# Reading a nanobody's grip on 8-oxo-dGTP diphosphatase

The target was 8-oxo-dGTP diphosphatase from Bacillota, an enzyme family known for clearing oxidized nucleotides. The chosen site posed a mixed chemical problem: greasy leucine, isoleucine and valine side chains lay beside a proline, a threonine and several charged residues. A binder had to bury oily surface there without stranding charges or crowding the loops.

All structures and binding outcomes here were computed from predicted interfaces; none has been measured.

Target sequence: MKSPVTTLCYIEQDDKYLMLHRIKKKNDLNEDKWVGIGGHAEEGESPEDCLLREAMEETGLSLTSYQFRGLVTFVSDKWGTEYMCLYTADGFEGEMIDCNEGCLEWIAKSKIPELNLWTGDLIFFRLLEEKVPFFSLKLRYEGDLLAEWQLNGKDMTGTVLSDEKWKEILDSLKQV

Starting nanobody: EVQLVESGGGLVQAGGSLRLSCVASGIDISSHHMAWYRQPPGNERDWVATIDGFILQTADSVKGRFTVSRDNAKNTLYLQMNSLEPEDTATYYCWDRNHNIWGQGTLVTVSS

The predicted pose of the binder on its target:
């Protein structure tokens, strides 16, 4: 069994992320969830090759400015393990097309807490918005339940992520 | 059948505190994505706070004043509201995203 490398990108404009509501795809681990754009790296591709190809295929957009923000290790008891290269993109050209995997929408960042997401995505959205340096995030699920998570190799499981706790985490990431 | 029932609303002076409760029956909410919304008179529902597993989020307008929590043993979601302002006057609703179920709401009136 292989643990594929994938890309995941949140394209930004006007305090919004371009997001994909995954609907009506067979055997879809993201069924009925809102996700960024991305997919599996193909033979011979760098993560950036994959990023650019998936953006064009899913949205019709050519990304002109993007940043590799972190590595997300997604672990599922049903779907296995993926190593996800997480990007944000704030520059692009072209016109959006219809996506066969679902509906594309520009979602205000303030509306993210209301969406049907993988629970662990809320963790990296906070890290992205706080502009933290490159991070390594492990998110392990049992079904839809986030059962374990790590930040930069440190086990964070059992931590209640209140605003106060986030302040502690963010302060520690800015040290050194 | 599955129900959410809010309570704890009422009339309170500005600067005061209230704690809202949302008791769930027919489901176990202990890891659910749950939220509080409020609907000011004559306006649309606004998001207030979310709890998803162990992740807590609050709207900027109430950050530092409102706290969401969940007591799994009582199958109850809470919203602690401190330093209330007249602008907080609204009907408050709880929502379970996992089952897409709303409570009927509890009215909070904050007098100046």
């Amino acid at each position: 069994m292989k643990s594929p490398v994938t890309t995941l990108c949140y394209i930004e404009q006007d305090d919004k992320y371009l997001m994909l509501h995954r609907i009506k795809k067979k055997n879809d681990l993201n069924e009925d969830k809102w996700v960024g754009i991305g997919g599996h790296a193909e033979e011979g591709e760098s993560p950036e090759d994959c990023l650019l190809r998936e953006a064009m295929e899913e949205t019709g957009l050519s990304l002109t400015s993007y940043q590799f923000r972190g590595l997300v290790t997604f672990v599922s008891d049903k779907w296995g393990t993926e190593y996800m290269c997480l990007y944000t993109a704030d520059g692009f050209e072209g016109e959006m097309i219809d996506c066969n995997e679902g509906c594309l929408e520009w979602i205000a960042k303030s509306k993210i807490p209301e969406l049907n997401l993988w629970t662990g995505d809320l963790i990296f959205f906070r890290l992205l918005e706080e502009k933290v340096p490159f991070f390594s995030l492990k998110l392990r699920y049992e079904g839809d339940l986030l059962a374990e998570w790590q930040l930069n190799g440190k086990d964070m499981t059992g931590t209640v992520l209140s605003d106060e706790k986030w302040k502690e985490i963010l302060d520690s990431l800015k040290q050194v | 059948e599955v129900q959410l029932v809010e309570s704890g609303g009422g009339l309170v002076q500005a600067g005061g505190s209230l704690r809202l409760s949302c008791v769930a029956s027919g489901i176990d909410i202990s890891s659910h994505h749950m939220a509080w919304y409020r609907q000011p008179p004559g306006n649309e529902r606004d998001w207030v706070a979310t709890i998803d597993g162990f992740i807590l989020q609050t709207a900027d307008s109430v950050k530092g004043r409102f706290t969401v929590s969940r007591d799994n043993a009582k199958n109850t979601l809470y919203l602690q509201m401190n330093s209330l302002e007249p602008e907080d006057t609204a009907t408050y609703y709880c929502w379970d995203r996992n089952h897409n179920i709303w409570g009927q709401g509890t009215l909070v009136t904050v007098s100046s």

Numbering is sequential along each chain, not an antibody scheme. In the starting model, the binder's second loop (CDR2) lay across the target's Thr119 to Ile123 helix and its Val160 to Ser162 loop. His33 in CDR1, Arg97 in CDR3, and framework residues Tyr37 and Trp47 reached the stretch from Pro113 to Asn116.

## CDR2 over Thr119 and Leu122

The first mutant combined two CDR2 changes, Asp52 to Tyr and Phe54 to Leu. Asp52 had hydrogen-bonded to the target's Thr119 and touched Leu122. Phe54 had packed against Leu146, Trp149 and Leu161, while its backbone paired with that of Leu161. Together, the changes were predicted to weaken binding to the target greatly, so the template stayed as it was. The model could not place either new side chain reliably. Tyrosine's bulk at 52 may have been a problem, but this mutant could not separate the two changes.

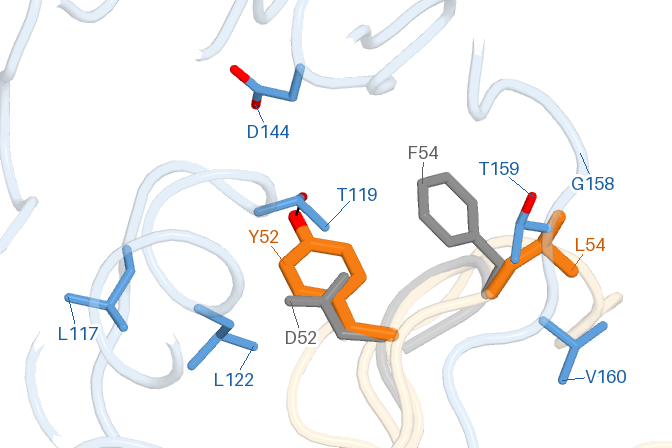
Close-up of Asp52 to Tyr and Phe54 to Leu near target residues Thr119, Leu122 and Val160, with old side chains gray, new ones orange and the target's residues blue. Only one of the repeated predictions is pictured each time, with dashes for its possible hydrogen bonds; a bond that most other predictions lack is treated as absent in the text.

The next mutant carried Thr58 to His, at the end of CDR2, where threonine had made only slight contact with the target's Asp163. Set against the template, its predicted binding was indistinguishable, and the change was not carried forward. His58 gained a modelled hydrogen bond to Asp163. That bond perhaps added little because it lay at the edge of the contact.

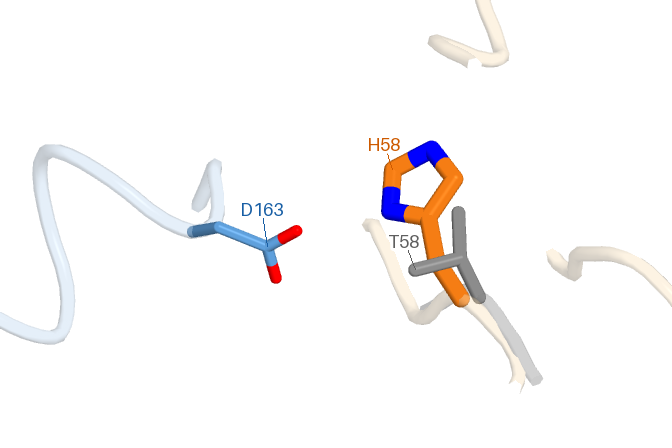
Close-up of Thr58 to His beside the target's Asp163.

Ile55 to Val trimmed a CDR2 side chain that had packed against the target's Thr119, Leu122 and Ile123. The change seemed to hurt predicted binding, plainly though not drastically, and the template was kept. Val55 still met Leu122 and Ile123, and touched Leu161, but lost Thr119. The shorter side chain probably filled the greasy contact less well.

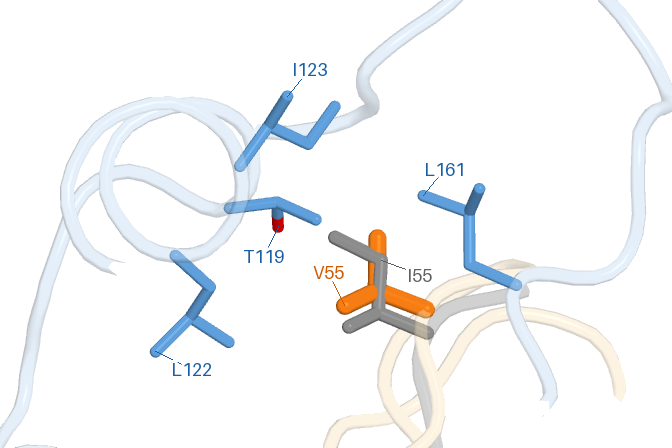
Close-up of Ile55 to Val among target residues Thr119, Leu122, Ile123 and Leu161.

Asp52 to Phe then tested position 52 alone, replacing the acid that hydrogen-bonded to the target's Thr119. This change in the binder was predicted to weaken binding greatly, and the template again stood. No dependable placement emerged for Phe52. A large, oily ring probably suited this spot poorly, since it could not replace the polar bond to Thr119.

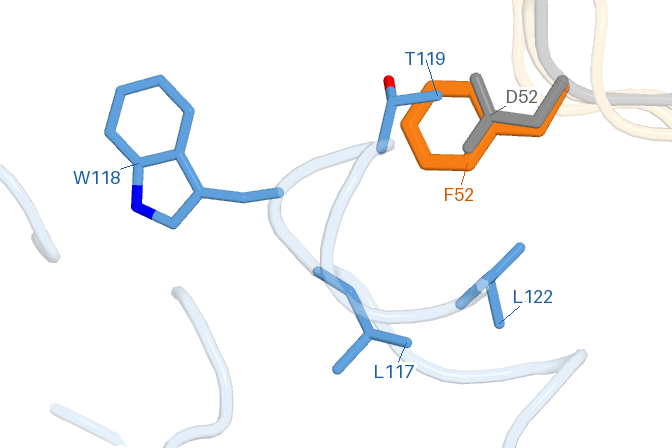
Close-up of Asp52 to Phe near target residues Leu117, Trp118, Thr119 and Leu122.

## The middle of CDR2, beside Val160 and Leu161

Phe54 to Asn replaced the aromatic ring that packed on the target's Leu146, Trp149 and Leu161. Set against the template, this mutant's predicted binding was superior by a plain margin, and Asn54 became part of the new template. Its side chain touched Val160, and the backbone pairing with Leu161 survived. The lost packing does not explain the gain; one inference is that the backbone pairing mattered more here than the large ring.

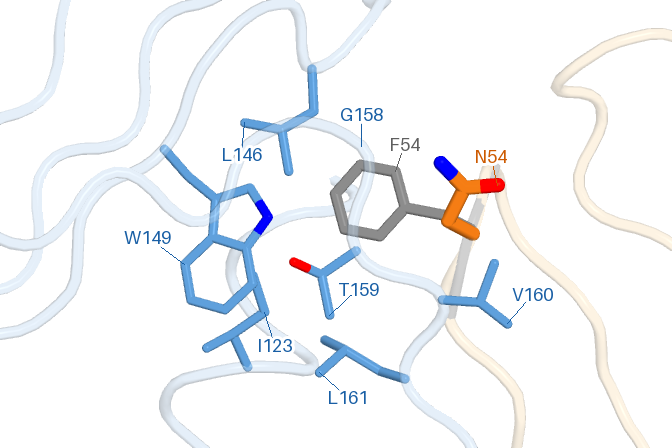
Close-up of Phe54 to Asn near target residues Leu146, Trp149, Val160 and Leu161.

Ile55 to Ala cut the side chain facing the target's Thr119, Leu122 and Ile123 back to a single methyl group. The change seemed to hurt predicted binding severely, so Ile55 was retained. The model gave no reliable arrangement for Ala55. The likely cause was lost greasy surface, in line with the milder setback for valine.

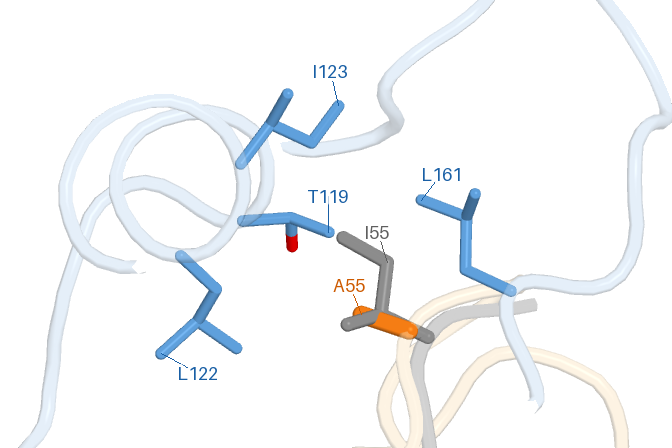
Close-up of Ile55 to Ala, laid onto the earlier design's pose, near target residues Thr119, Leu122, Ile123 and Leu161.

The next mutant paired His33 to Tyr in CDR1 with Ile55 to Arg in CDR2. His33 had hydrogen-bonded to the backbone of the target's Pro113; Ile55 had packed on Thr119, Leu122 and Ile123. Together, these changes were predicted to weaken binding to the target greatly, and neither was kept. Neither new residue was placed with confidence. A charged arginine probably fitted poorly against Leu122 and Ile123, though the part played by Tyr33 remained unknown.

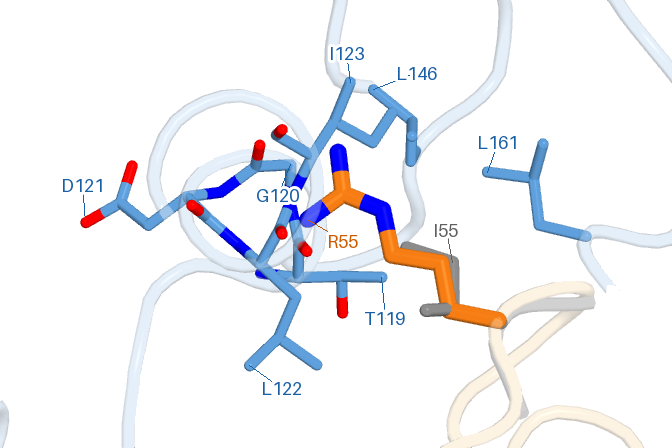
Close-up of Ile55 to Arg, laid onto the earlier design's pose, near target residues Thr119, Leu122, Ile123 and Leu161.

Asn54 to Ala and Leu56 to Trp came next, together. Asn54 had touched the target's Val160, and Leu56 had packed on Val160, Leu161 and Ser162; both had paired through their backbones with Leu161. Set against the template, the double mutant's predicted binding was far inferior, so both original residues stayed. Neither replacement had a trustworthy position. Tryptophan's size may have disturbed this close-packed stretch, but the two effects could not be told apart.

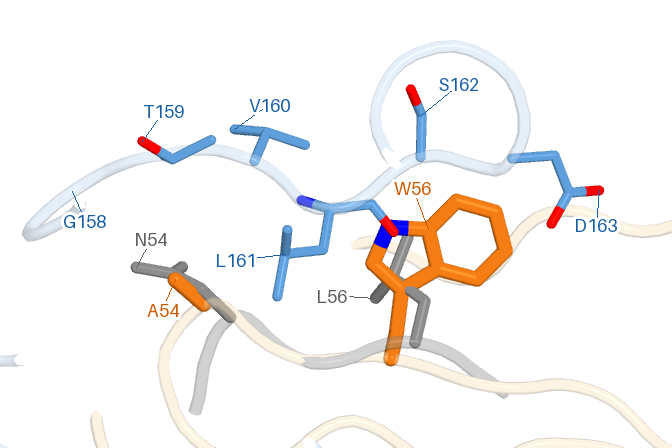
Close-up of Asn54 to Ala and Leu56 to Trp near target residues Thr159, Val160, Leu161 and Ser162.

## From CDR3 back to Ile55, and out to CDR1

Asp52 to Tyr returned, this time with Arg97 to Lys in CDR3. Asp52 still bonded to the target's Thr119, while Arg97 packed on Leu115 and Asn116 and hydrogen-bonded to Asn116. The pair seemed to hurt predicted binding badly, and the template was unchanged. Neither new side chain was modelled reliably. Tyrosine's bulk was again a plausible difficulty, but the result did not show whether lysine could replace Arg97.

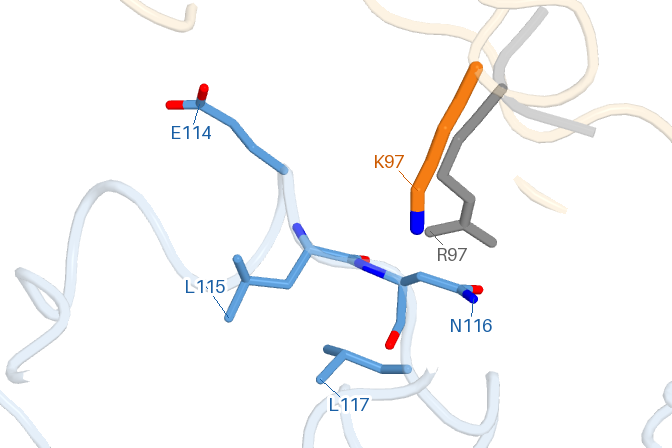
Close-up of Arg97 to Lys near target residues Glu114, Leu115, Asn116 and Leu117.

Ile55 to Tyr put an aromatic ring where isoleucine had met the target's Thr119, Leu122 and Ile123. This change in the binder was predicted to weaken binding greatly, and Ile55 remained. Tyr55 packed on Leu122, Ile123 and Trp166 but no longer on Thr119, while the binder's Asn54 gained contact with Thr159. The ring was probably too large for the place isoleucine had filled, even though it found new neighbours.

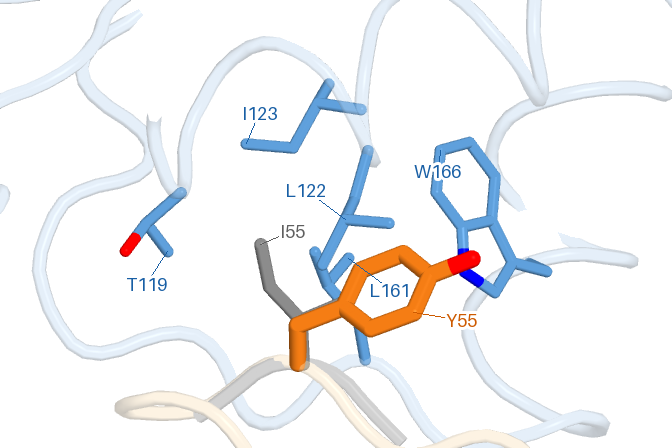
Close-up of Ile55 to Tyr near target residues Thr119, Leu122, Ile123 and Trp166.

Ile55 to Asp placed a negative charge at the same greasy contact with Thr119, Leu122 and Ile123 of the target. Set against the template, the mutant's predicted binding was far inferior, so this change was also dropped. Asp55 had no dependable placement. The probable reason was the cost of putting a charge against oily side chains.

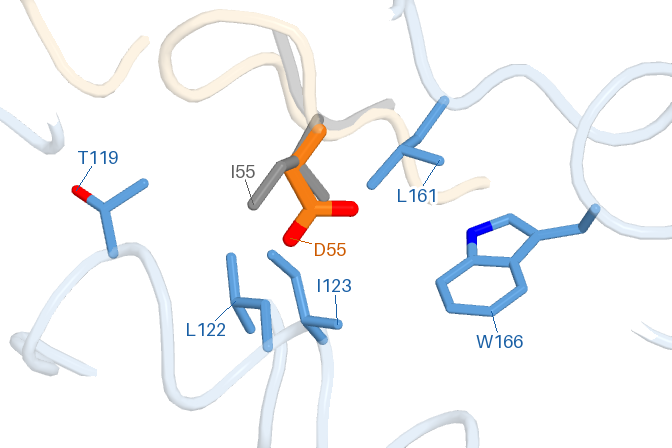
Close-up of Ile55 to Asp, laid onto the earlier design's pose, near target residues Thr119, Leu122, Ile123 and Leu161.

Ser31 to Arg moved attention to CDR1, where the small serine had made only marginal contact with the target's Leu145. The change seemed to hurt predicted binding, by a plain margin, and Ser31 was kept. Arg31 did pack on Leu145. Even so, leucine offered no partner for arginine's charge, which may be why the extra contact did not pay.

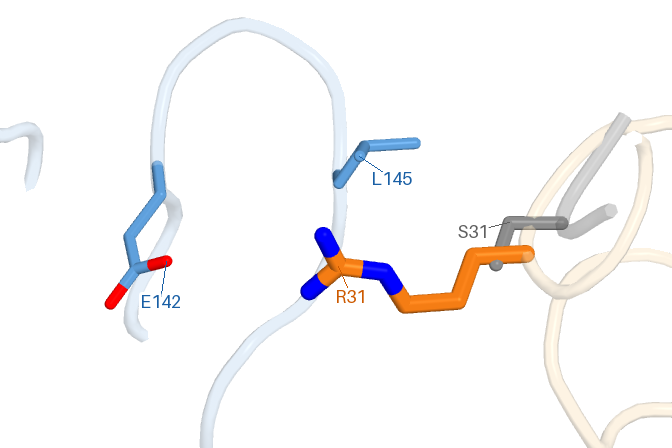
Close-up of Ser31 to Arg near target residues Glu142 and Leu145.

## The Pro113 side and the centre of CDR2

Thr50 to Phe and Gln57 to Thr were made together. Thr50 had scarcely met the target's Pro113, whereas Gln57 had packed on it. As a pair, they were predicted to strengthen binding to the target plainly, and both entered the template. Phe50 packed on Pro113 and Glu114, and Thr57 kept contact with Pro113. The binder's Trp47 also gained a hydrogen bond to the backbone of Ser110, although its Asp46 now sat near the like-charged Glu114. The aromatic surface against proline plausibly helped, but the pair cannot be divided into separate contributions.

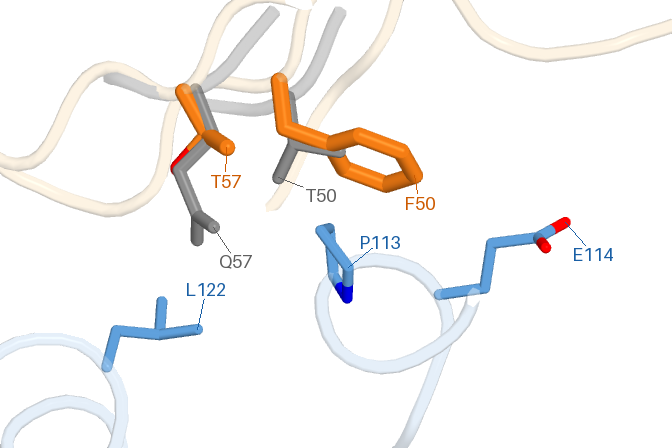
Close-up of Thr50 to Phe and Gln57 to Thr near target residues Pro113, Glu114 and Leu122.

Asp52 to Asn removed a negative charge from the residue that had hydrogen-bonded to the target's Thr119. Set against the template, this mutant's predicted binding was plainly superior, and Asn52 was carried forward. Asn52 packed on Leu122, while the binder's His33 exchanged its bond to the Pro113 backbone for bonding and packing with Thr119. Arg97 gained a bond to the Glu114 backbone but lost its contacts with Asn116. Asparagine probably suited the site by staying compact and polar without a charge.

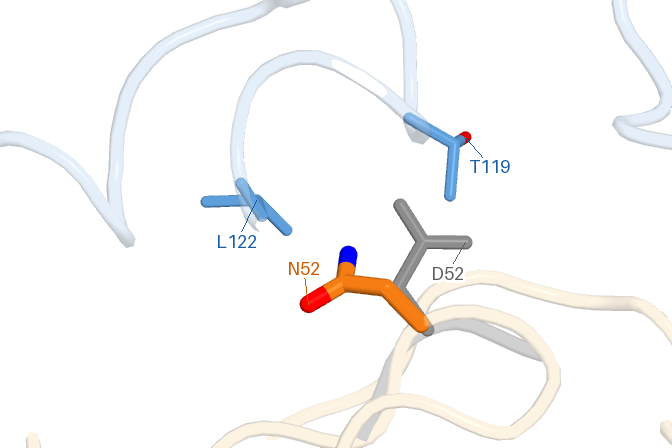
Close-up of Asp52 to Asn near target residues Thr119 and Leu122.

Asn52 to Phe and Leu56 to Tyr then put two rings into CDR2. Asn52 had packed on the target's Leu122; Leu56 had packed on Val160, Leu161 and Ser162, with backbone pairing to Leu161. The changes seemed to hurt predicted binding severely, and neither was retained. Phe52 nevertheless touched Pro113, Thr119 and Leu122, while Tyr56 kept Val160, Ser162 and the backbone pairing. The binder's Ile55 lost Leu122 and gained Leu161. These contacts do not fully explain the fall; crowding by the rings is possible, with neither change isolated.

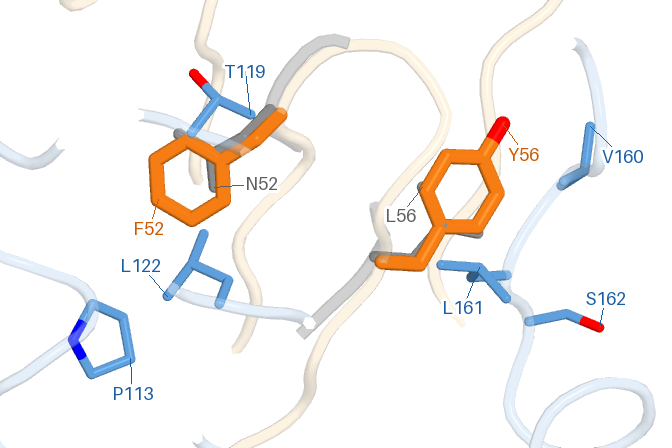
Close-up of Asn52 to Phe and Leu56 to Tyr near target residues Pro113, Thr119, Leu122, Val160 and Leu161.

The overall best was therefore the template carrying Phe50, Asn52, Asn54 and Thr57, with predicted binding far superior to that of the starting nanobody.

Final nanobody: EVQLVESGGGLVQAGGSLRLSCVASGIDISSHHMAWYRQPPGNERDWVAFINGNILTTADSVKGRFTVSRDNAKNTLYLQMNSLEPEDTATYYCWDRNHNIWGQGTLVTVSS

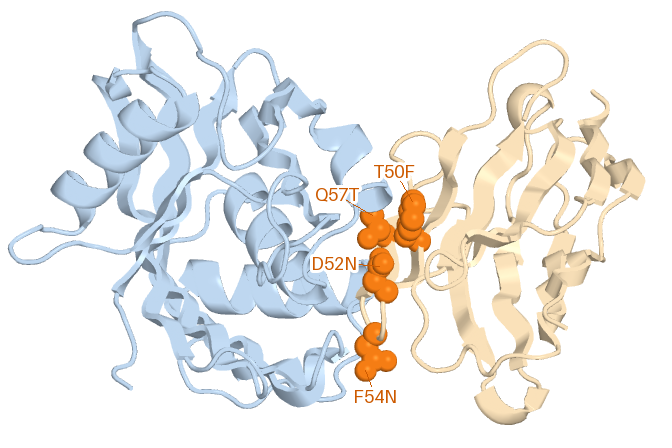
The whole final complex, with the target pale blue, the binder pale orange and the side chains that differ from the start shown as orange spheres.

## What this target wants from a binder

The predictions favored a CDR2 that fitted closely. At binder position 55, isoleucine suited the target's Thr119, Leu122 and Ile123 best: valine fell short, while alanine, tyrosine and aspartate did much worse. Arginine also failed there, though only alongside another change.

Position 52 favored compact, polar, uncharged asparagine over aspartate; every mutant with an aromatic ring there fared badly. At 54, asparagine was favored over phenylalanine, with backbone pairing to Leu161 preserved. Leucine at 56 was worth keeping, although its larger replacements were tested only in combinations.

Toward Pro113, the predictions favored Phe50 and Thr57 as a pair. His33 and Arg97 supplied polar contacts to Thr119 and to the backbone near Glu114, but their replacements were never isolated. Tyr37 and Trp47 supported this side from the framework. The predictions advised against arginine at 31 and showed no clear benefit from histidine at 58. Extra contacts alone were a poor guide: size and charge also had to suit the surface.